The surface we are looking at is part helix and part sheet. Helical stretches offer a run of leucines, methionines and tyrosines, while the neighbouring strands mix hydrophobic side chains with charged ones. It belongs to a PRC-barrel domain-containing protein from Clostridium, and a 64-residue minibinder covers it. All the structures and binding effects here come from computation, not measurement, and may be mistaken.

Here is the target: MKKLSVFLYTNILFKNIYDEFGDVLGELRDVYVTTEEGYARVIGYKIRKDGITFHYEFRYIEFLDKNGSVEIRTRGSKEILPMMYTYLLSKNLL

And here is the starting binder: QDDEDFTPEEVAMIAKMLRAVIANGLNDFFESVSADGRTVTDKNGKVWSISRALVIAYRILVNQ

Folding the sequences together gives this model.
């Protein structure tokens, strides 16, 4: 598989996202993009699995060409909702 | 549309978290959470979906 450095968003929409163990996290449904630093940067991913939508960030993400389709591989996944909950709980703010 | 991303239990949890953030002065951007917990109003009067508000708060507080 070839690593992709440039691609259309429509080429990655609905593609499977895998973790570092090779397990499917789900399908890519959307991205959160910030422009606050003067360029577009993805800061979160909407991923759907089994009818449930998850909101992730990743420490590492790569996009690979697999027979004319895109495969998405990640490392260091963090679910935004549980991470925010744990943070506030650790500060005794809940 | 963004509301379809979360179960009612998740919406309640996120709303609770965002109210806590606002009440404790941890965020200078948001002013209030709607009564149903599905939207957030910022200090300029703009209304955000709860999912966008969650990501913004997360970025500011947890993952800088």
């Amino acid at each position: 598989m070839k690593k992709l450095s440039v691609f259309l968003y429509t080429n990655i929409l609905f593609k499977n996202i895998y973790d570092e163990f090779g397990d499917v996290l789900g399908e890519l449904r959307d991205v959160y993009v910030t422009t606050e630093e003067g360029y577009a940067r993805v800061i979160g991913y909407k991923i759907r699995k089994d009818g449930i939508t998850f909101h992730y960030e990743f420490r590492y993400i790569e996009f690979l060409d697999k027979n004319g389709s895109v495969e998405i591989r990640t490392r260091g996944s963090k679910e935004i909702l549980p991470m925010m909950y744990t943070y506030l709980l650790s500060k005794n703010l809940l | 549309q963004d509301d379809e991303d979360f179960t009612p239990e998740e919406v309640a949890m996120i709303a609770k978290m965002l109210r806590a953030v606002i009440a404790n002065g941890l965020n200078d951007f948001f002013e209030s959470v709607s009564a149903d917990g599905r939207t957030v109003t910022d200090k300029n009067g703009k209304v955000w979906s709860i999912s966008r508000a969650l990501v913004i708060a997360y970025r500011i507080l947890v993952n800088q």

The binder's first helix lays Met13, Ile14, Met17 and Val21 across target Leu81, Met84, Tyr85 and Leu88. Its second helix spans both the helical patch and the strands, and an acidic loop near its N terminus pairs with target Lys46. Each variant is made from the best design so far, which we call the incumbent.

We begin with Arg59→Lys, in the binder's second helix. The arginine forms a salt bridge with target Glu36 and rests against Ile43, close to the like charge of target Arg41. The modelled interaction gets much weaker. Lysine finds no lasting contact and the binder shifts, which suggests that positive charge alone cannot replace the arginine's reach and packing.

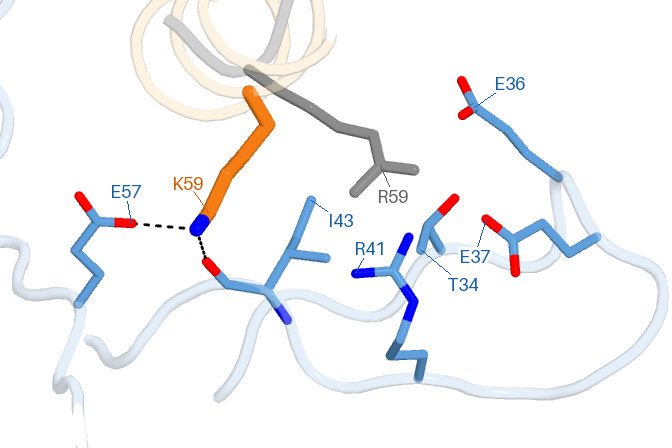
Arg59→Lys, with the old side chain in gray, the new one in orange, and target residues including Glu36, Arg41 and Ile43 in blue. Each close-up shows one of several predicted models, with close polar atoms joined by dashes; a bond that most other predictions lack is treated as absent in the text.

Next come two changes together, Ala20→Phe and Ala57→Gly. The first alanine just brushes target Leu93 and Leu94, and the second grazes target Met84. There is a large predicted loss, and the binder can no longer be placed reliably. The ring may be too bulky, or glycine may loosen the second helix, but we cannot separate the two effects.

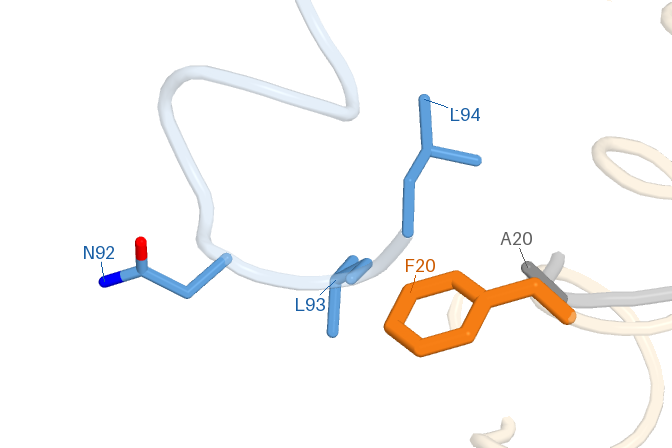
Ala20→Phe, laid onto the earlier pose beside target Asn92, Leu93 and Leu94.

Now consider Arg59→Pro, replacing the arginine that touches target Glu36 and Ile43. The modelled interaction gets weaker. Proline still meets Ile43, but the salt bridge is gone, as is the packing of binder Leu54 against target Ile80. Lacking a backbone amide hydrogen, proline probably also strains the helix.

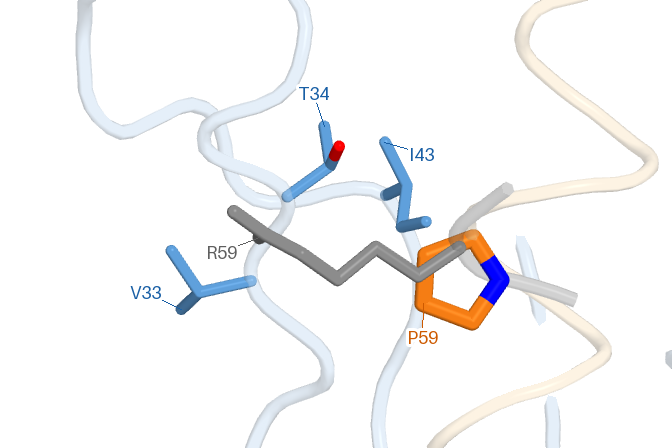
Arg59→Pro near target Val33, Thr34 and Ile43, with the old binder laid onto the new pose.

In the first helix, Glu10→Asp shortens a side chain that leans on target Leu81. The predicted loss is large, and no dependable arrangement of the complex emerges. Since the charge is unchanged, the likely causes are aspartate's shorter reach and its lower tendency to form a helix.

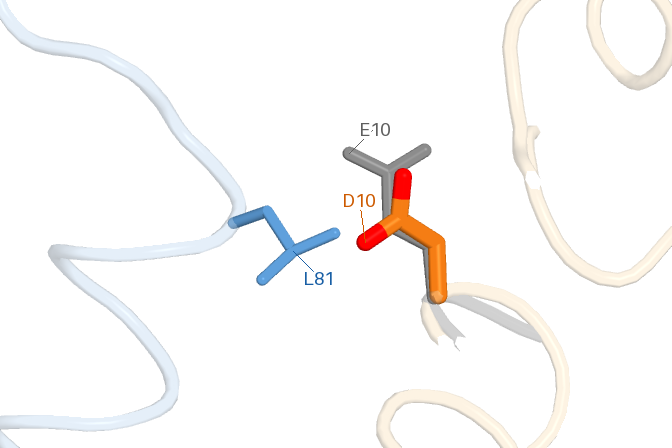
Glu10→Asp, superimposed on the earlier pose next to target Leu81.

What about reversing a charge, with Arg59→Glu? Remember that the arginine lies on target Ile43, with both Glu36 and Arg41 nearby. The modelled interaction becomes far weaker, and the binder's placement is uncertain. An acid might have suited target Arg41, but repulsion from Glu36 and other nearby target acids plausibly outweighs that.

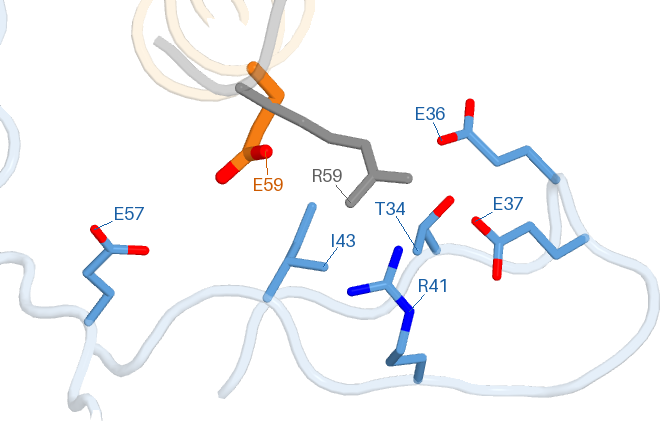
Arg59→Glu, laid onto the earlier pose among target Glu36, Glu37, Arg41, Ile43 and Glu57.

Ile14→Ala trims another binder side chain that sits against target Leu81. This brings a large predicted loss. Alanine makes no consistent contact, the binder moves, and its Asp5 gives up the salt bridge to target Lys46. Bulk at position 14 seems to help seat the first helix.

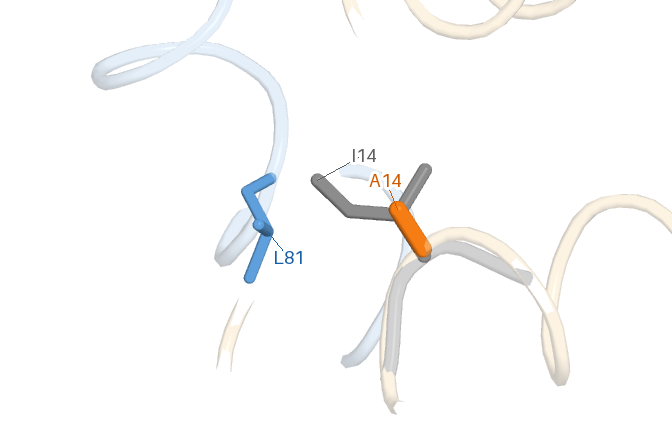
Ile14→Ala beside target Leu81, with the old binder superimposed on the new pose.

Still working from the starting design, we have Arg59→His, again at the contact with target Glu36 and Ile43. The modelled interaction gets stronger, and this variant becomes the incumbent. Histidine hydrogen-bonds to Glu36 and packs against both residues, while the like-charge encounter with target Arg41 disappears. A mostly neutral ring may preserve the useful packing at less electrostatic cost.

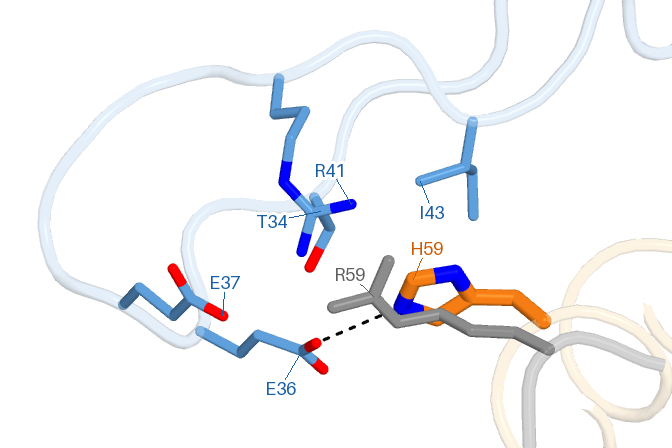
Arg59→His, shown with target Thr34, Glu36, Arg41 and Ile43.

The next variant combines Arg52→Glu with His59→Leu. Binder Arg52 rests on target Tyr32, and the histidine has the contacts we just saw. We get a predicted gain, and both changes are carried forward. In a shifted pose, Glu52 forms a salt bridge with target Lys46, and Leu59 settles among target Tyr32, Ile43, Gly44 and Ile80. A complementary charge and a leucine in hydrophobic surroundings both make chemical sense, though neither can claim the credit alone.

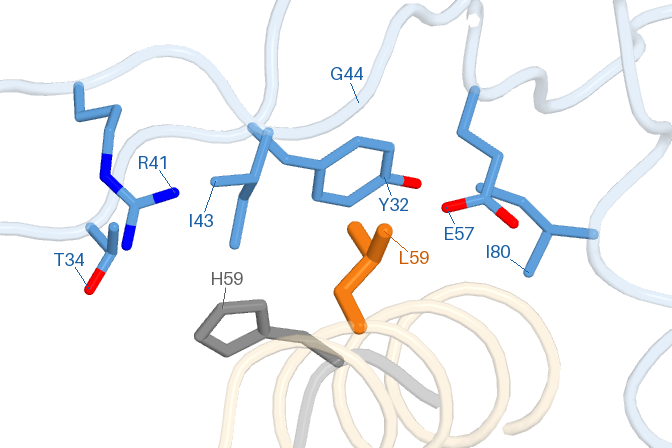
His59→Leu, with target residues including Tyr32, Ile43, Gly44 and Ile80.

Back in the first helix, Val21→Phe enlarges a residue that touches target Leu88. The result is a much weaker modelled interaction. The ring meets target Met84 instead, and the binder's acidic loop loses its salt bridges to target Lys46 and Arg48. Perhaps the space suits only a compact side chain, and fitting a ring disturbs distant contacts.

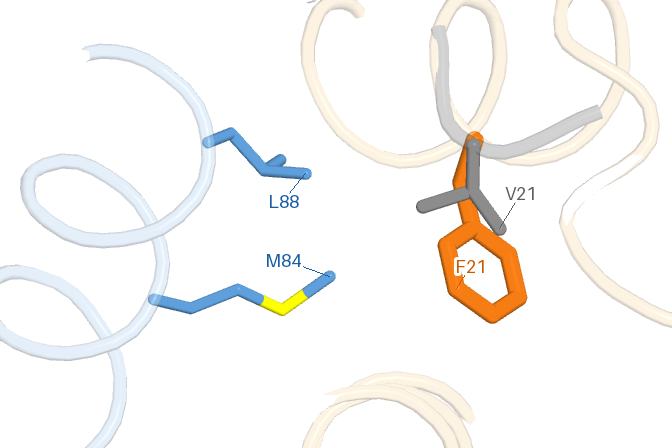
Val21→Phe alongside target Met84 and Leu88.

Ile14→Tyr also introduces a ring, at a position where the isoleucine now only skims target Leu81. The modelled interaction strengthens, so Tyr14 joins the incumbent. Tyrosine packs against Leu81, and binder Met17 and Leu61 both pick up target Met84, although binder Asp5 loses polar contacts. The larger side chain probably closes a gap left by the shifted pose.

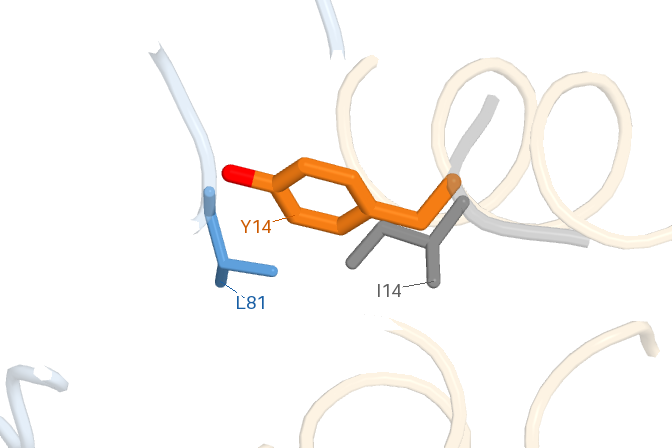
Ile14→Tyr next to target Leu81.

Take Tyr58→Ser. This binder tyrosine hydrogen-bonds to target Glu57 and lies across Ile80, Met83 and Met84. The change gives a predicted loss. Serine stays in touch with target Ile80 and Met84, but loses Met83 and the hydrogen bond. A hydroxyl apparently needs the ring to carry it out to Glu57, and the ring supplies packing of its own.

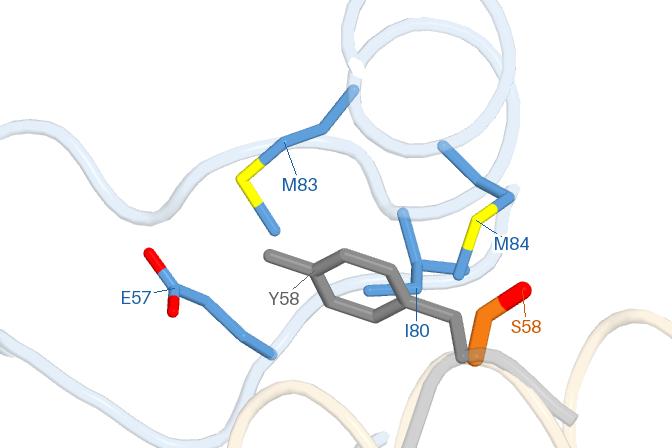
Tyr58→Ser among target Glu57, Ile80, Met83 and Met84.

Out in the binder's N-terminal loop, Phe6→Asp replaces a residue that by now has no persistent contact with the target. Predicted binding is about the same, and the incumbent stays. Aspartate finds no partner either. Its neighbour Asp5 regains a salt bridge to target Arg48, but exposed ion pairs often contribute little.

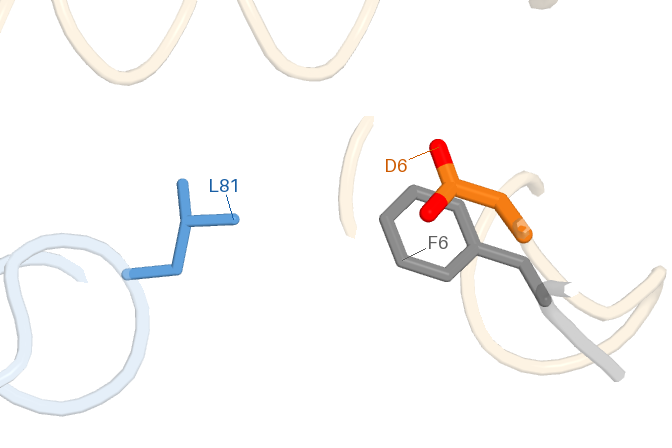
Phe6→Asp, shown with target Leu81.

Now we change two neighbours, Val55→Leu and Ile56→Pro. The valine nestles among target Tyr32, His55, Ile80 and Leu81, and the isoleucine also touches Tyr32. The modelled interaction weakens sharply, leaving no trustworthy pose to inspect. A proline within the helix is the natural suspect, but leucine could also overfill the valine's space.

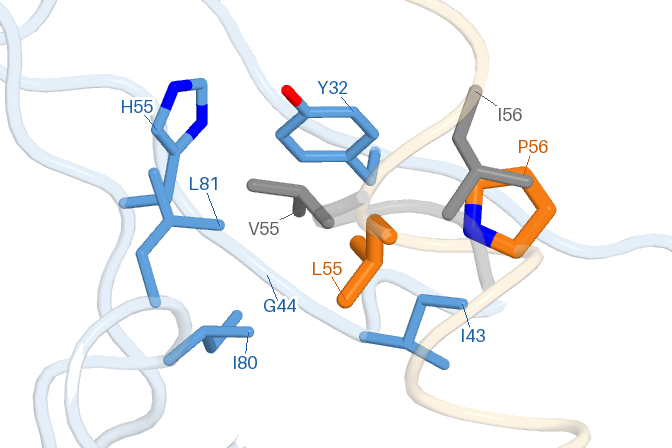
Val55→Leu and Ile56→Pro, with target residues including Tyr32, His55, Ile80 and Leu81.

Asn24→Asp and Leu61→Asp add two negative charges. The asparagine contacts target Leu93, while the leucine lies against target Met84 and Tyr87. Together they produce a predicted loss. Asp24 keeps its contact, and Asp61 even gains a hydrogen bond to target Tyr87 and a salt bridge to Lys91. However, it leaves Met84, and binder Met13 and Tyr14 lose their packing. The new polar bonds may not repay the lost hydrophobic contact, though either change could be responsible.

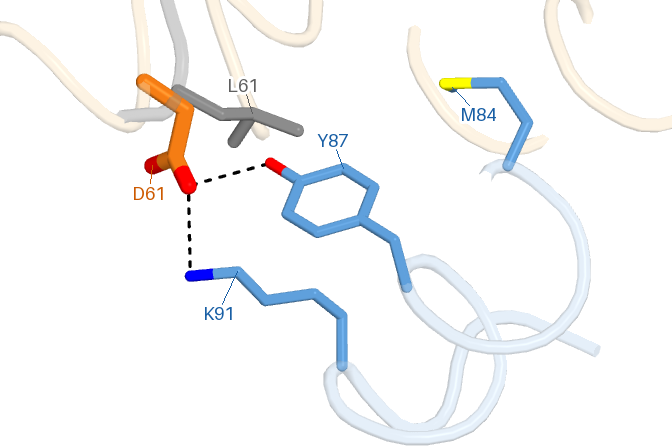
Leu61→Asp beside target Met84, Tyr87 and Lys91.

Another variant pairs Tyr14→Ala with Leu59→Asn. The tyrosine covers target Leu81, and the leucine sits against target Tyr32, Ile43 and Ile80. Here the predicted loss is large. The binder shifts, alanine has no stable partner, and asparagine retains only Ile43. Both helices give up hydrophobic packing, a likely explanation, although we cannot say how much each change costs.

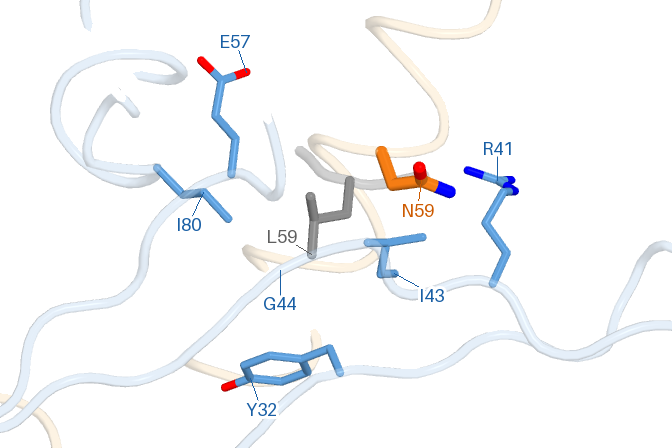
Leu59→Asn, with target residues including Tyr32, Arg41, Ile43 and Ile80.

Val62→Ala shrinks a residue near the binder's C terminus that makes only glancing contact with target Glu57. The modelled interaction is essentially unchanged, and the incumbent keeps its valine. Alanine has no regular contact with the target, so this position seems to contribute little in the present pose.

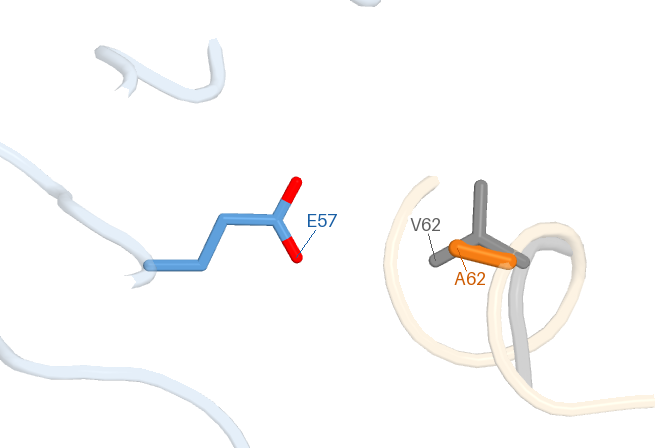
Val62→Ala near target Glu57.

The best design overall therefore carries Ile14→Tyr, Arg52→Glu and Arg59→Leu, the last reached by way of histidine. Its modelled interaction is much stronger than that of the starting design, and its interface is predicted with confidence.

Here is its sequence: QDDEDFTPEEVAMYAKMLRAVIANGLNDFFESVSADGRTVTDKNGKVWSISEALVIAYLILVNQ

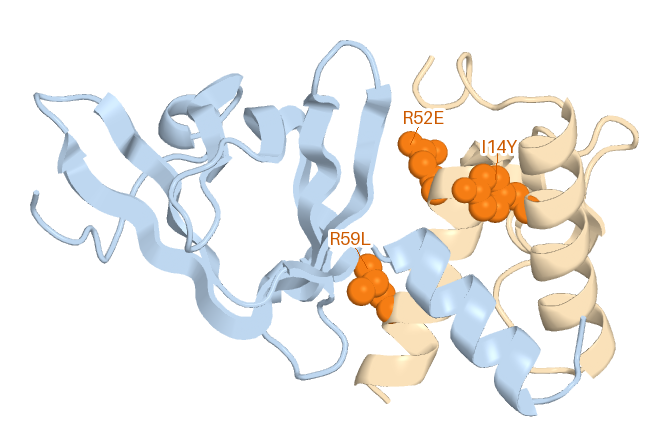
The whole final complex, with the target in pale blue, the binder in pale orange, and the side chains that differ from the start as orange spheres.

So what does this target want from a binder? The predictions favor a well-fitted hydrophobic face across two helices. On the first, they favor a large side chain such as tyrosine at position 14, over target Leu81, and a compact valine at 21, against target Leu88. Between them, binder Met17 spans target Met84, Tyr85, Leu88 and Leu94, and position 10 fares better with glutamate than with aspartate.

On the second helix, the favored arrangement has Val55 and Leu59 against target Tyr32 and Ile80, Tyr58 covering target Met83 and Met84 while bonding to Glu57, and Leu61 against target Met84 and Tyr87. At the edge, binder Asp2 and Glu52 complement target Lys46. Binder positions 6 and 62 tolerate the changes tried.

The predictions disfavor lysine or glutamate at 59, small residues at 14 or 58, and phenylalanine at 21. They also go against every variant that puts proline or glycine into the second helix, and those that trade hydrophobic packing for polar side chains, even when a new salt bridge appears.